Q: The target is a FERM domain-containing protein from Streptomyces, possibly just one domain of it: MPSKFVTPDPQEIVNALGVEPETTGETQTTVNLVDVTGEDLTFSYDAVGQSVTVRWCTPSGKVLLNMFREGAILLRVQEGDGETRLVVEFETGDTSGELRVQVFPEVSITETSLFS

The starting binder is a 126-residue nanobody: EVQLVESGGGLVQAGGSLRLFCAASGFTFDYYLTAWLRQAPGKRREWVADISSDGDIDYADSVKDRFTISRDNAKNTVSLQMNSLKPEDTAIYFCARIVIKIDDGGGYTLIVQRYWGQGTQVTVSS

Backbone model:
Amino acid sequence: MPSKFVTPDPQEIVNALGVEPETTGETQTTVNLVDVTGEDLTFSYDAVGQSVTVRWCTPSGKVLLNMFREGAILLRVQEGDGETRLVVEFETGDTSGELRVQVFPEVSITETSLFS
Amino acid sequence: EVQLVESGGGLVQAGGSLRLFCAASGFTFDYYLTAWLRQAPGKRREWVADISSDGDIDYADSVKDRFTISRDNAKNTVSLQMNSLKPEDTAIYFCARIVIKIDDGGGYTLIVQRYWGQGTQVTVSS
């Protein structure tokens, strides 16, 4: 079993996205993606709680996605080929998975979970 | 293969009307939201109106009472009726669709994607 959630140095997020992560709550870090994407989109992670939250709303306030996932083991920032994304890997005893939050050039969110 | 194509733009006098159409092809019957946005020269893109696959409609305050969004599911089109047009409505109008797919074939896959059309020009002369 993984014993912790490995997250990037906040400076890696600043370098890739131009967004300063904020401490929200006791152990949560929030990345507000509104300025870089033009979307009402936030990404939060909790290294102690081993969890992530993604919230994406339309300008009218319709909730497109509001998800919470536990069992996070790795958060990476990826840049390449004109794309920038946040990638989270998950593992528990019963499931494995991946969340991809593409930030640039367009917002796209893909999550896969598999039972084992 | 997934496409959105806007049409119906053109030149119109202030106080006039236009109807824009957004035709979608290659999409499935999953949940989706279709939106109209516009971009005037030198300005950032601005949301105008949206309609969900359930028929829930919202408008920006600047176009409320003048614009009407509607959907024809049989033709897979969304339209924007624009009345009482003003010079400040001059912009390229874009159709966008957000698709939410869930695939449950031995696990769980969620995909949330946005698709854009190429835009159609609306010019309102005084």

Where do they meet?

A: The structures and changes in binding described here are all predicted, not measured. Numbering is sequential along each chain, and residues are the nanobody's unless marked as the target's.

CDR3 runs alongside a target strand, with Y108, L110 and V112 making backbone hydrogen bonds to target S113, E111 and I109. I98 rests on target L64 and V112 on target W56, while R114 forms a salt bridge with target E39. In CDR2, D50 and D58 pair with target K62.

Q: What does D50I+Y108S do?

A: The mutant is expected to be a weaker binder. Isoleucine cannot keep D50's salt bridge to target K62 or hydrogen bond to target S60, and serine lacks the ring that lies against target E111 and S113. Either loss could matter, but the mutant has no reliable pose.

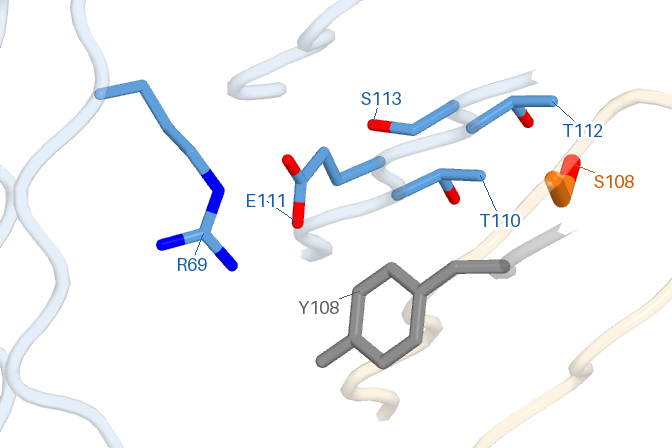
Y108S on the parent's pose near target E111 and S113, with the old side chain gray, the new orange and target residues blue. In every panel, a dashed line is a polar contact in that particular model; some don't hold up in repeat predictions, and the text doesn't count them.

Q: And S53N+T109I+Q113S?

A: It comes out behind. S53 has no steady contact, T109 only grazes target E111 and T112, and Q113 grazes target S108. With the new pose uncertain, these contacts don't explain the loss.

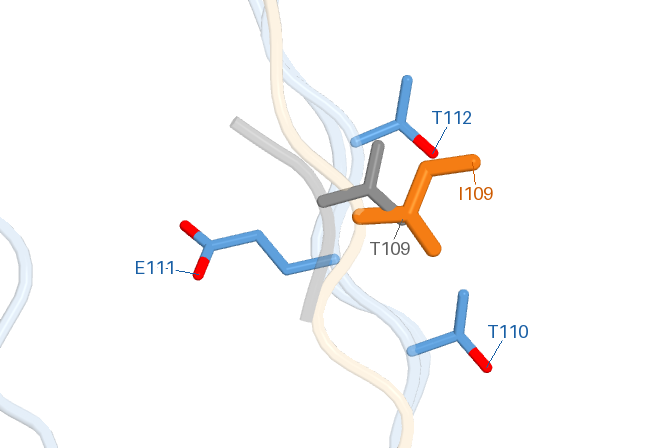
T109I beside target T110, E111 and T112.

Q: What about S52Y+D56Y+D58Y?

A: The modelled interface deteriorates sharply. All three original residues touch target K62. Bulky, neutral rings remove negative charge and may crowd that lysine, though their placement is uncertain.

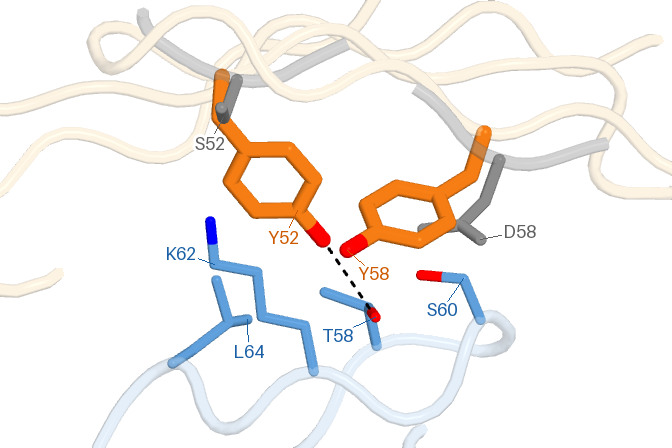
S52Y and D58Y around target S60 and K62.

Q: How does I98V+G106N+Y108R fare?

A: It comes out ahead and becomes the parent sequence. R108 keeps the backbone bond to target S113 and gains a salt bridge to target E111, despite the like charge of target R69 nearby. V98 still meets target L64, N106 brushes target F115, and Q113 now settles against target S108. No single mutation can be credited.

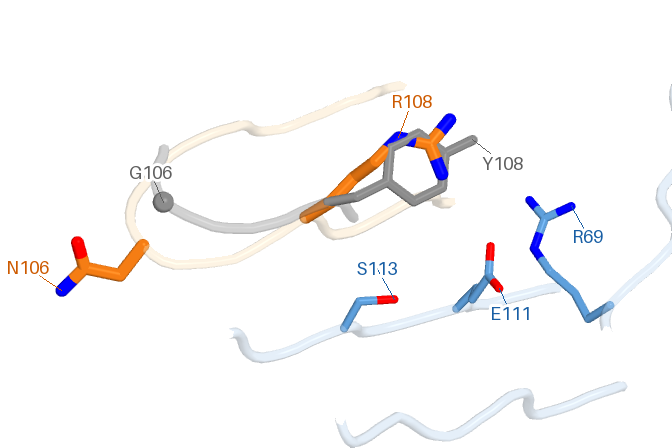
Y108R and G106N with target R69, E111 and S113.

Q: What follows from S52D+R108F?

A: The modelled interface improves, making this the parent sequence. D52 gains a salt bridge to target K62, while D50 loses its bonds to target S60 and K62. F108 trades the salt bridge with target E111 for packing and removes the positive charge near target R69. Either mutation could be responsible.

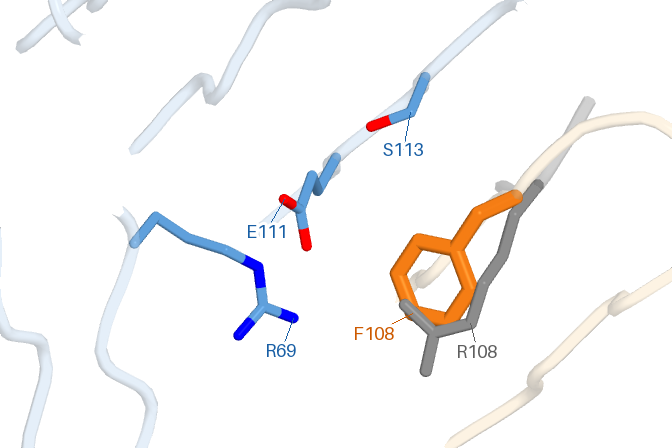
R108F near target R69, E111 and S113.

Q: And V98R+Q113R?

A: This mutant is expected to be a much weaker binder. R113 keeps glutamine's contacts with target S108. R98 reaches target E39 but loses valine's contact with target W56, suggesting that a salt bridge doesn't repay putting charge on this hydrophobic patch.

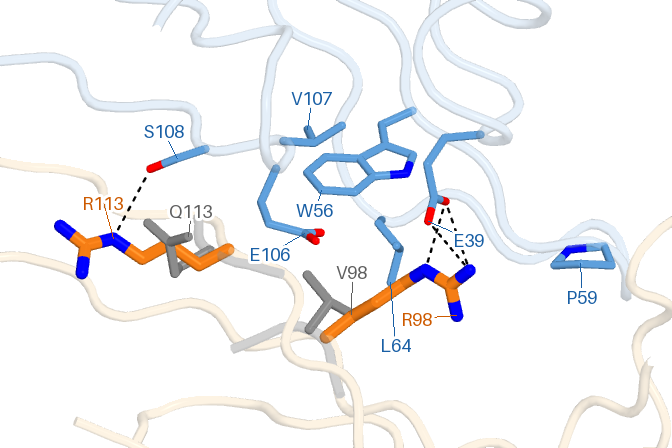
V98R and Q113R with target E39, W56, L64 and S108.

Q: What about L33I+V98R?

A: It falls far behind in the prediction, with no dependable pose. In the parent sequence, CDR1's L33 lies against target T58, K62 and L64. V98R, shared with the previous mutant, is the likelier cause, though it isn't isolated.

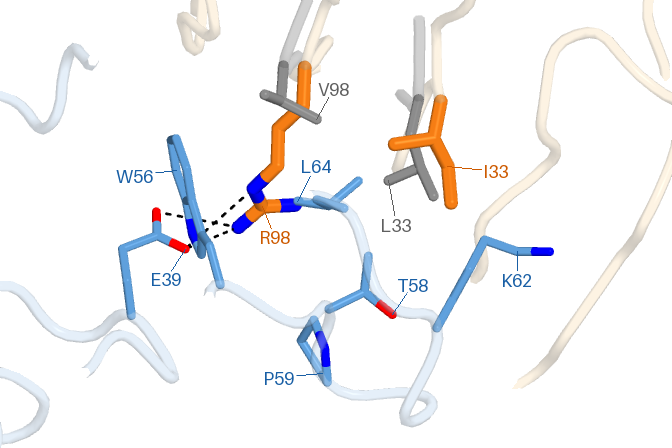
L33I and V98R near target W56, T58, K62 and L64.

Q: What does Y31F+L33V change?

A: The modelled interface deteriorates. Position 31 stays peripheral, while the shorter V33 loses target T58. D50 also replaces D52 as the salt-bridge partner of target K62, so the effect may spread into CDR2.

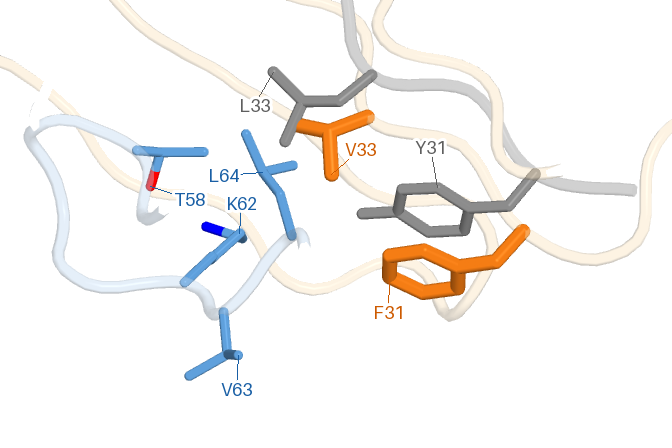
L33V and Y31F with target T58, K62, V63 and L64.

Q: And T34D+Q113T?

A: A weaker binder is expected. Position 34 has no steady target contact either way. T113 loses glutamine's hydrogen bond and packing with target S108, plausibly for lack of reach, and V98 comes off target W56.

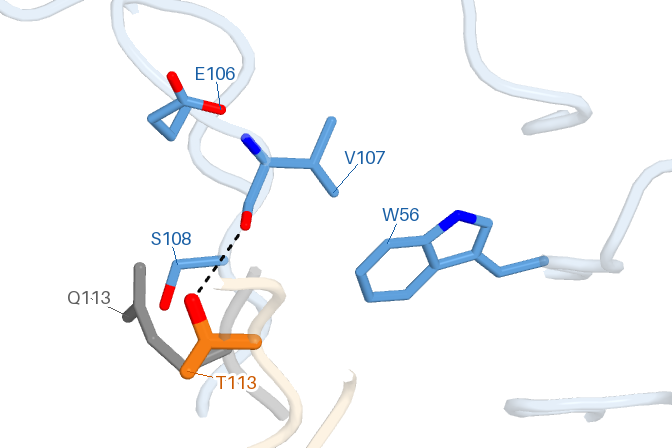
Q113T near target W56, V107 and S108.

Q: How about L33E+I111V+V112M?

A: It comes out behind. Despite its negative charge, E33 loses leucine's contact with target K62. V111 rests on target T110, while M112 keeps its backbone bond but shifts its packing from target I109 to L64. The longer side chain may fit the strand less well.

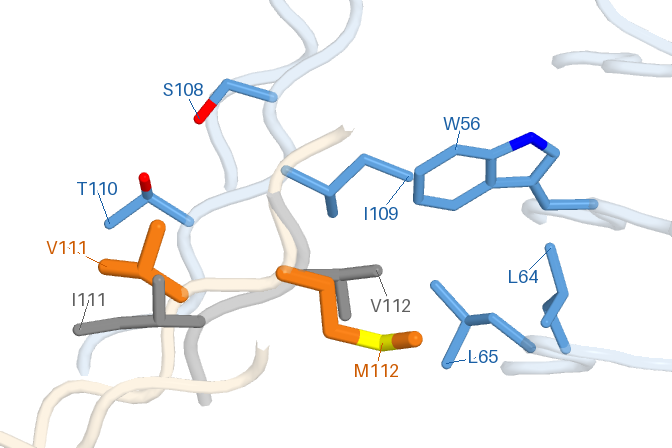
V112M and I111V among target W56, L64, I109 and T110.

Q: What happens with L33M+D52W?

A: The modelled interface deteriorates badly. W52 gives up the salt bridge and covers target T58, K62 and L64, the residues L33 touches in the parent sequence, while M33 retains only target L64. Bulk seems a poor substitute for charge here.

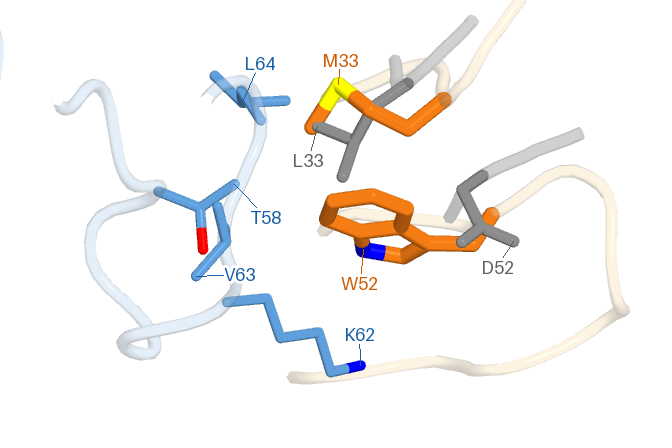
D52W and L33M by target T58, K62 and L64.

Q: And D52S+F108Y?

A: Restoring these starting residues puts the mutant behind in the prediction. S52 loses the salt bridge to target K62, and Y108 leans on target S113 instead of E111. D50 recovers its bonds to target S60 and K62, apparently without making up the difference.

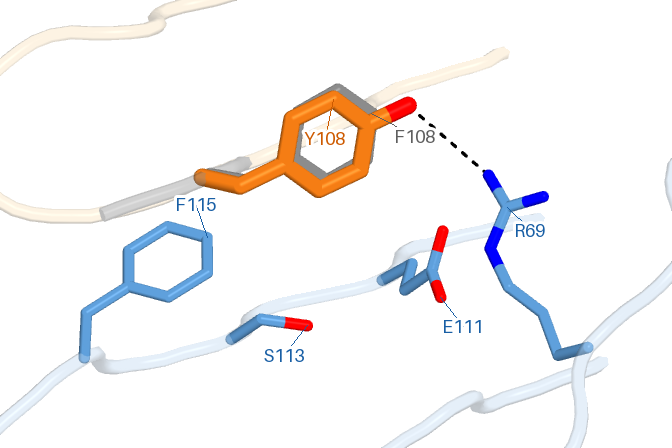
F108Y beside target R69, E111, S113 and F115.

Q: What of F108H+T109K+R114K?

A: It is expected to be a far weaker binder, and its pose is unresolved. R114 both pairs with target E39 and lies against target W56. Lysine keeps the charge but lacks the flat guanidinium group, which may matter, as may altering the ring on target E111 or adding charge at 109.

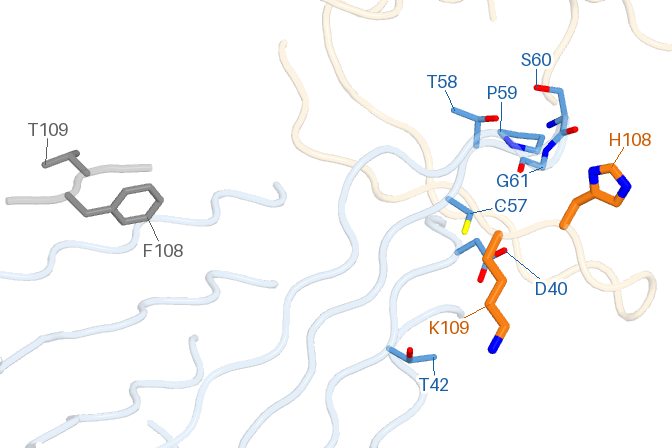
F108H and T109K overlaid on the parent's pose, with target D40, T58, P59 and S60.

Q: How does D56L+L110Y+V112I do?

A: It comes out far behind, with no trustworthy placement. D56 only skims target K62, but L110 touches target M67 and V112 fits against target W56, L65 and I109. Larger side chains could disturb the strand pairing.

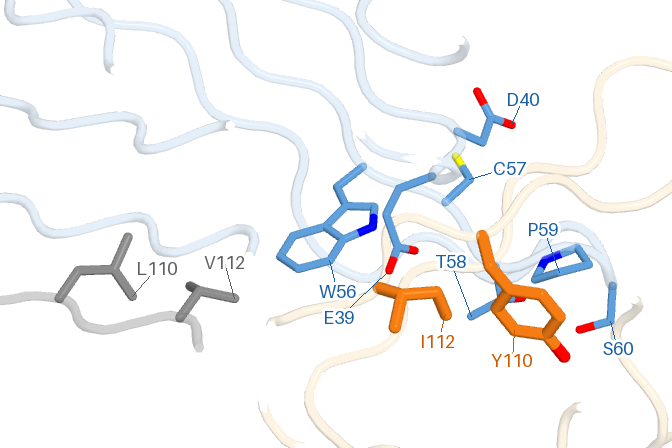
V112I and L110Y overlaid on the parent's pose, with target E39, W56 and T58.

Q: And D50V+G107Y+F108Y?

A: A much weaker binder is predicted. D50 and G107 make only glancing contacts in the parent sequence, while F108 rests on target E111. Losing glycine's flexibility might strain CDR3, but without a reliable pose the cause stays open.

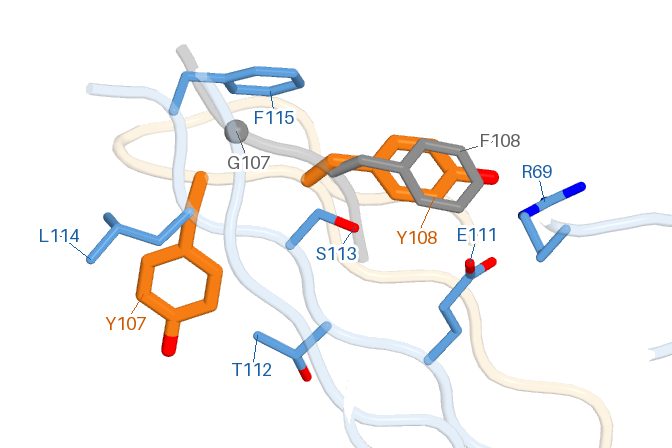
F108Y and G107Y near target E111, S113 and F115.

Q: What about F108Y+Q113Y+R114K?

A: The modelled interface deteriorates, and the nanobody sits differently. Neither tyrosine holds a steady contact, and K114 merely brushes target D94. The hold these positions had on target E39, W56 and the strand is gone.

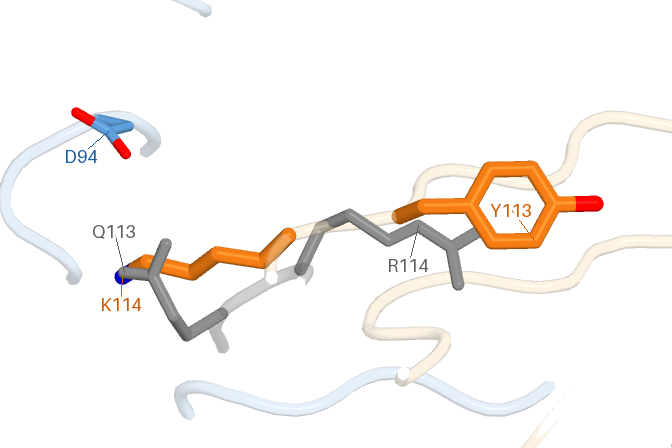
R114K and Q113Y with target D94, the parent overlaid on the mutant's pose.

Q: And L33I+F108R?

A: This mutant is expected to be a stronger binder and becomes the parent sequence. I33 keeps only target K62 of leucine's contacts, and R108 retains the backbone bond to target S113 without packing against target E111. These contacts don't account for the gain.

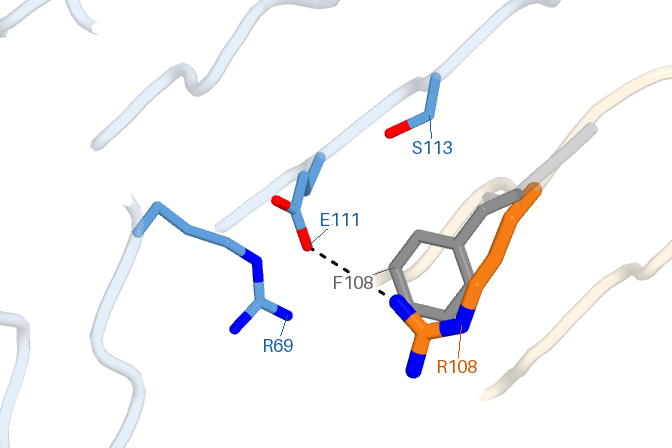
F108R with target R69, E111 and S113.

Q: Which design is best overall?

A: The one carrying L33I+S52D+I98V+G106N+Y108R, which comes out far ahead of the start with a confidently predicted interface: EVQLVESGGGLVQAGGSLRLFCAASGFTFDYYITAWLRQAPGKRREWVADIDSDGDIDYADSVKDRFTISRDNAKNTVSLQMNSLKPEDTAIYFCARVVIKIDDGNGRTLIVQRYWGQGTQVTVSS

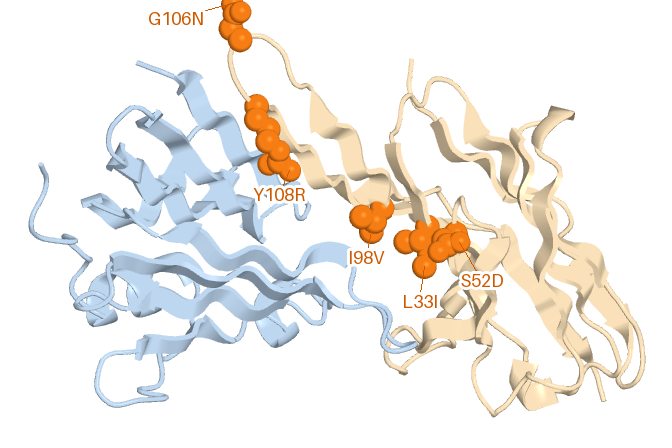
The final complex, with the target pale blue, the binder pale orange and mutated side chains as orange spheres.

Q: What does this target want from a binder?

A: The predictions favor a CDR3 that pairs with the target strand through the backbones of 108, 110, 112 and 114. Valines at 98 and 112 suit the hydrophobic patch of target W56, L64 and L65. Q113 supplies a hydrogen bond to target S108, and R114 a salt bridge to target E39. Both arginine and phenylalanine appear at 108 in improved mutants, each keeping the backbone bond.

Around target K62, they favor an aliphatic residue such as isoleucine at 33 and small acidic side chains in CDR2, with D52 and D56 forming salt bridges while D50 and D58 meet target S60. Framework W47 rests on target P59 and S60, and W116 bonds to target E106.

They disfavor bulky or hydrophobic replacements for those aspartates, arginine at 98, larger residues at 110 and 112, and lysine at 114. Since every mutant combines mutations, each preference remains an inference.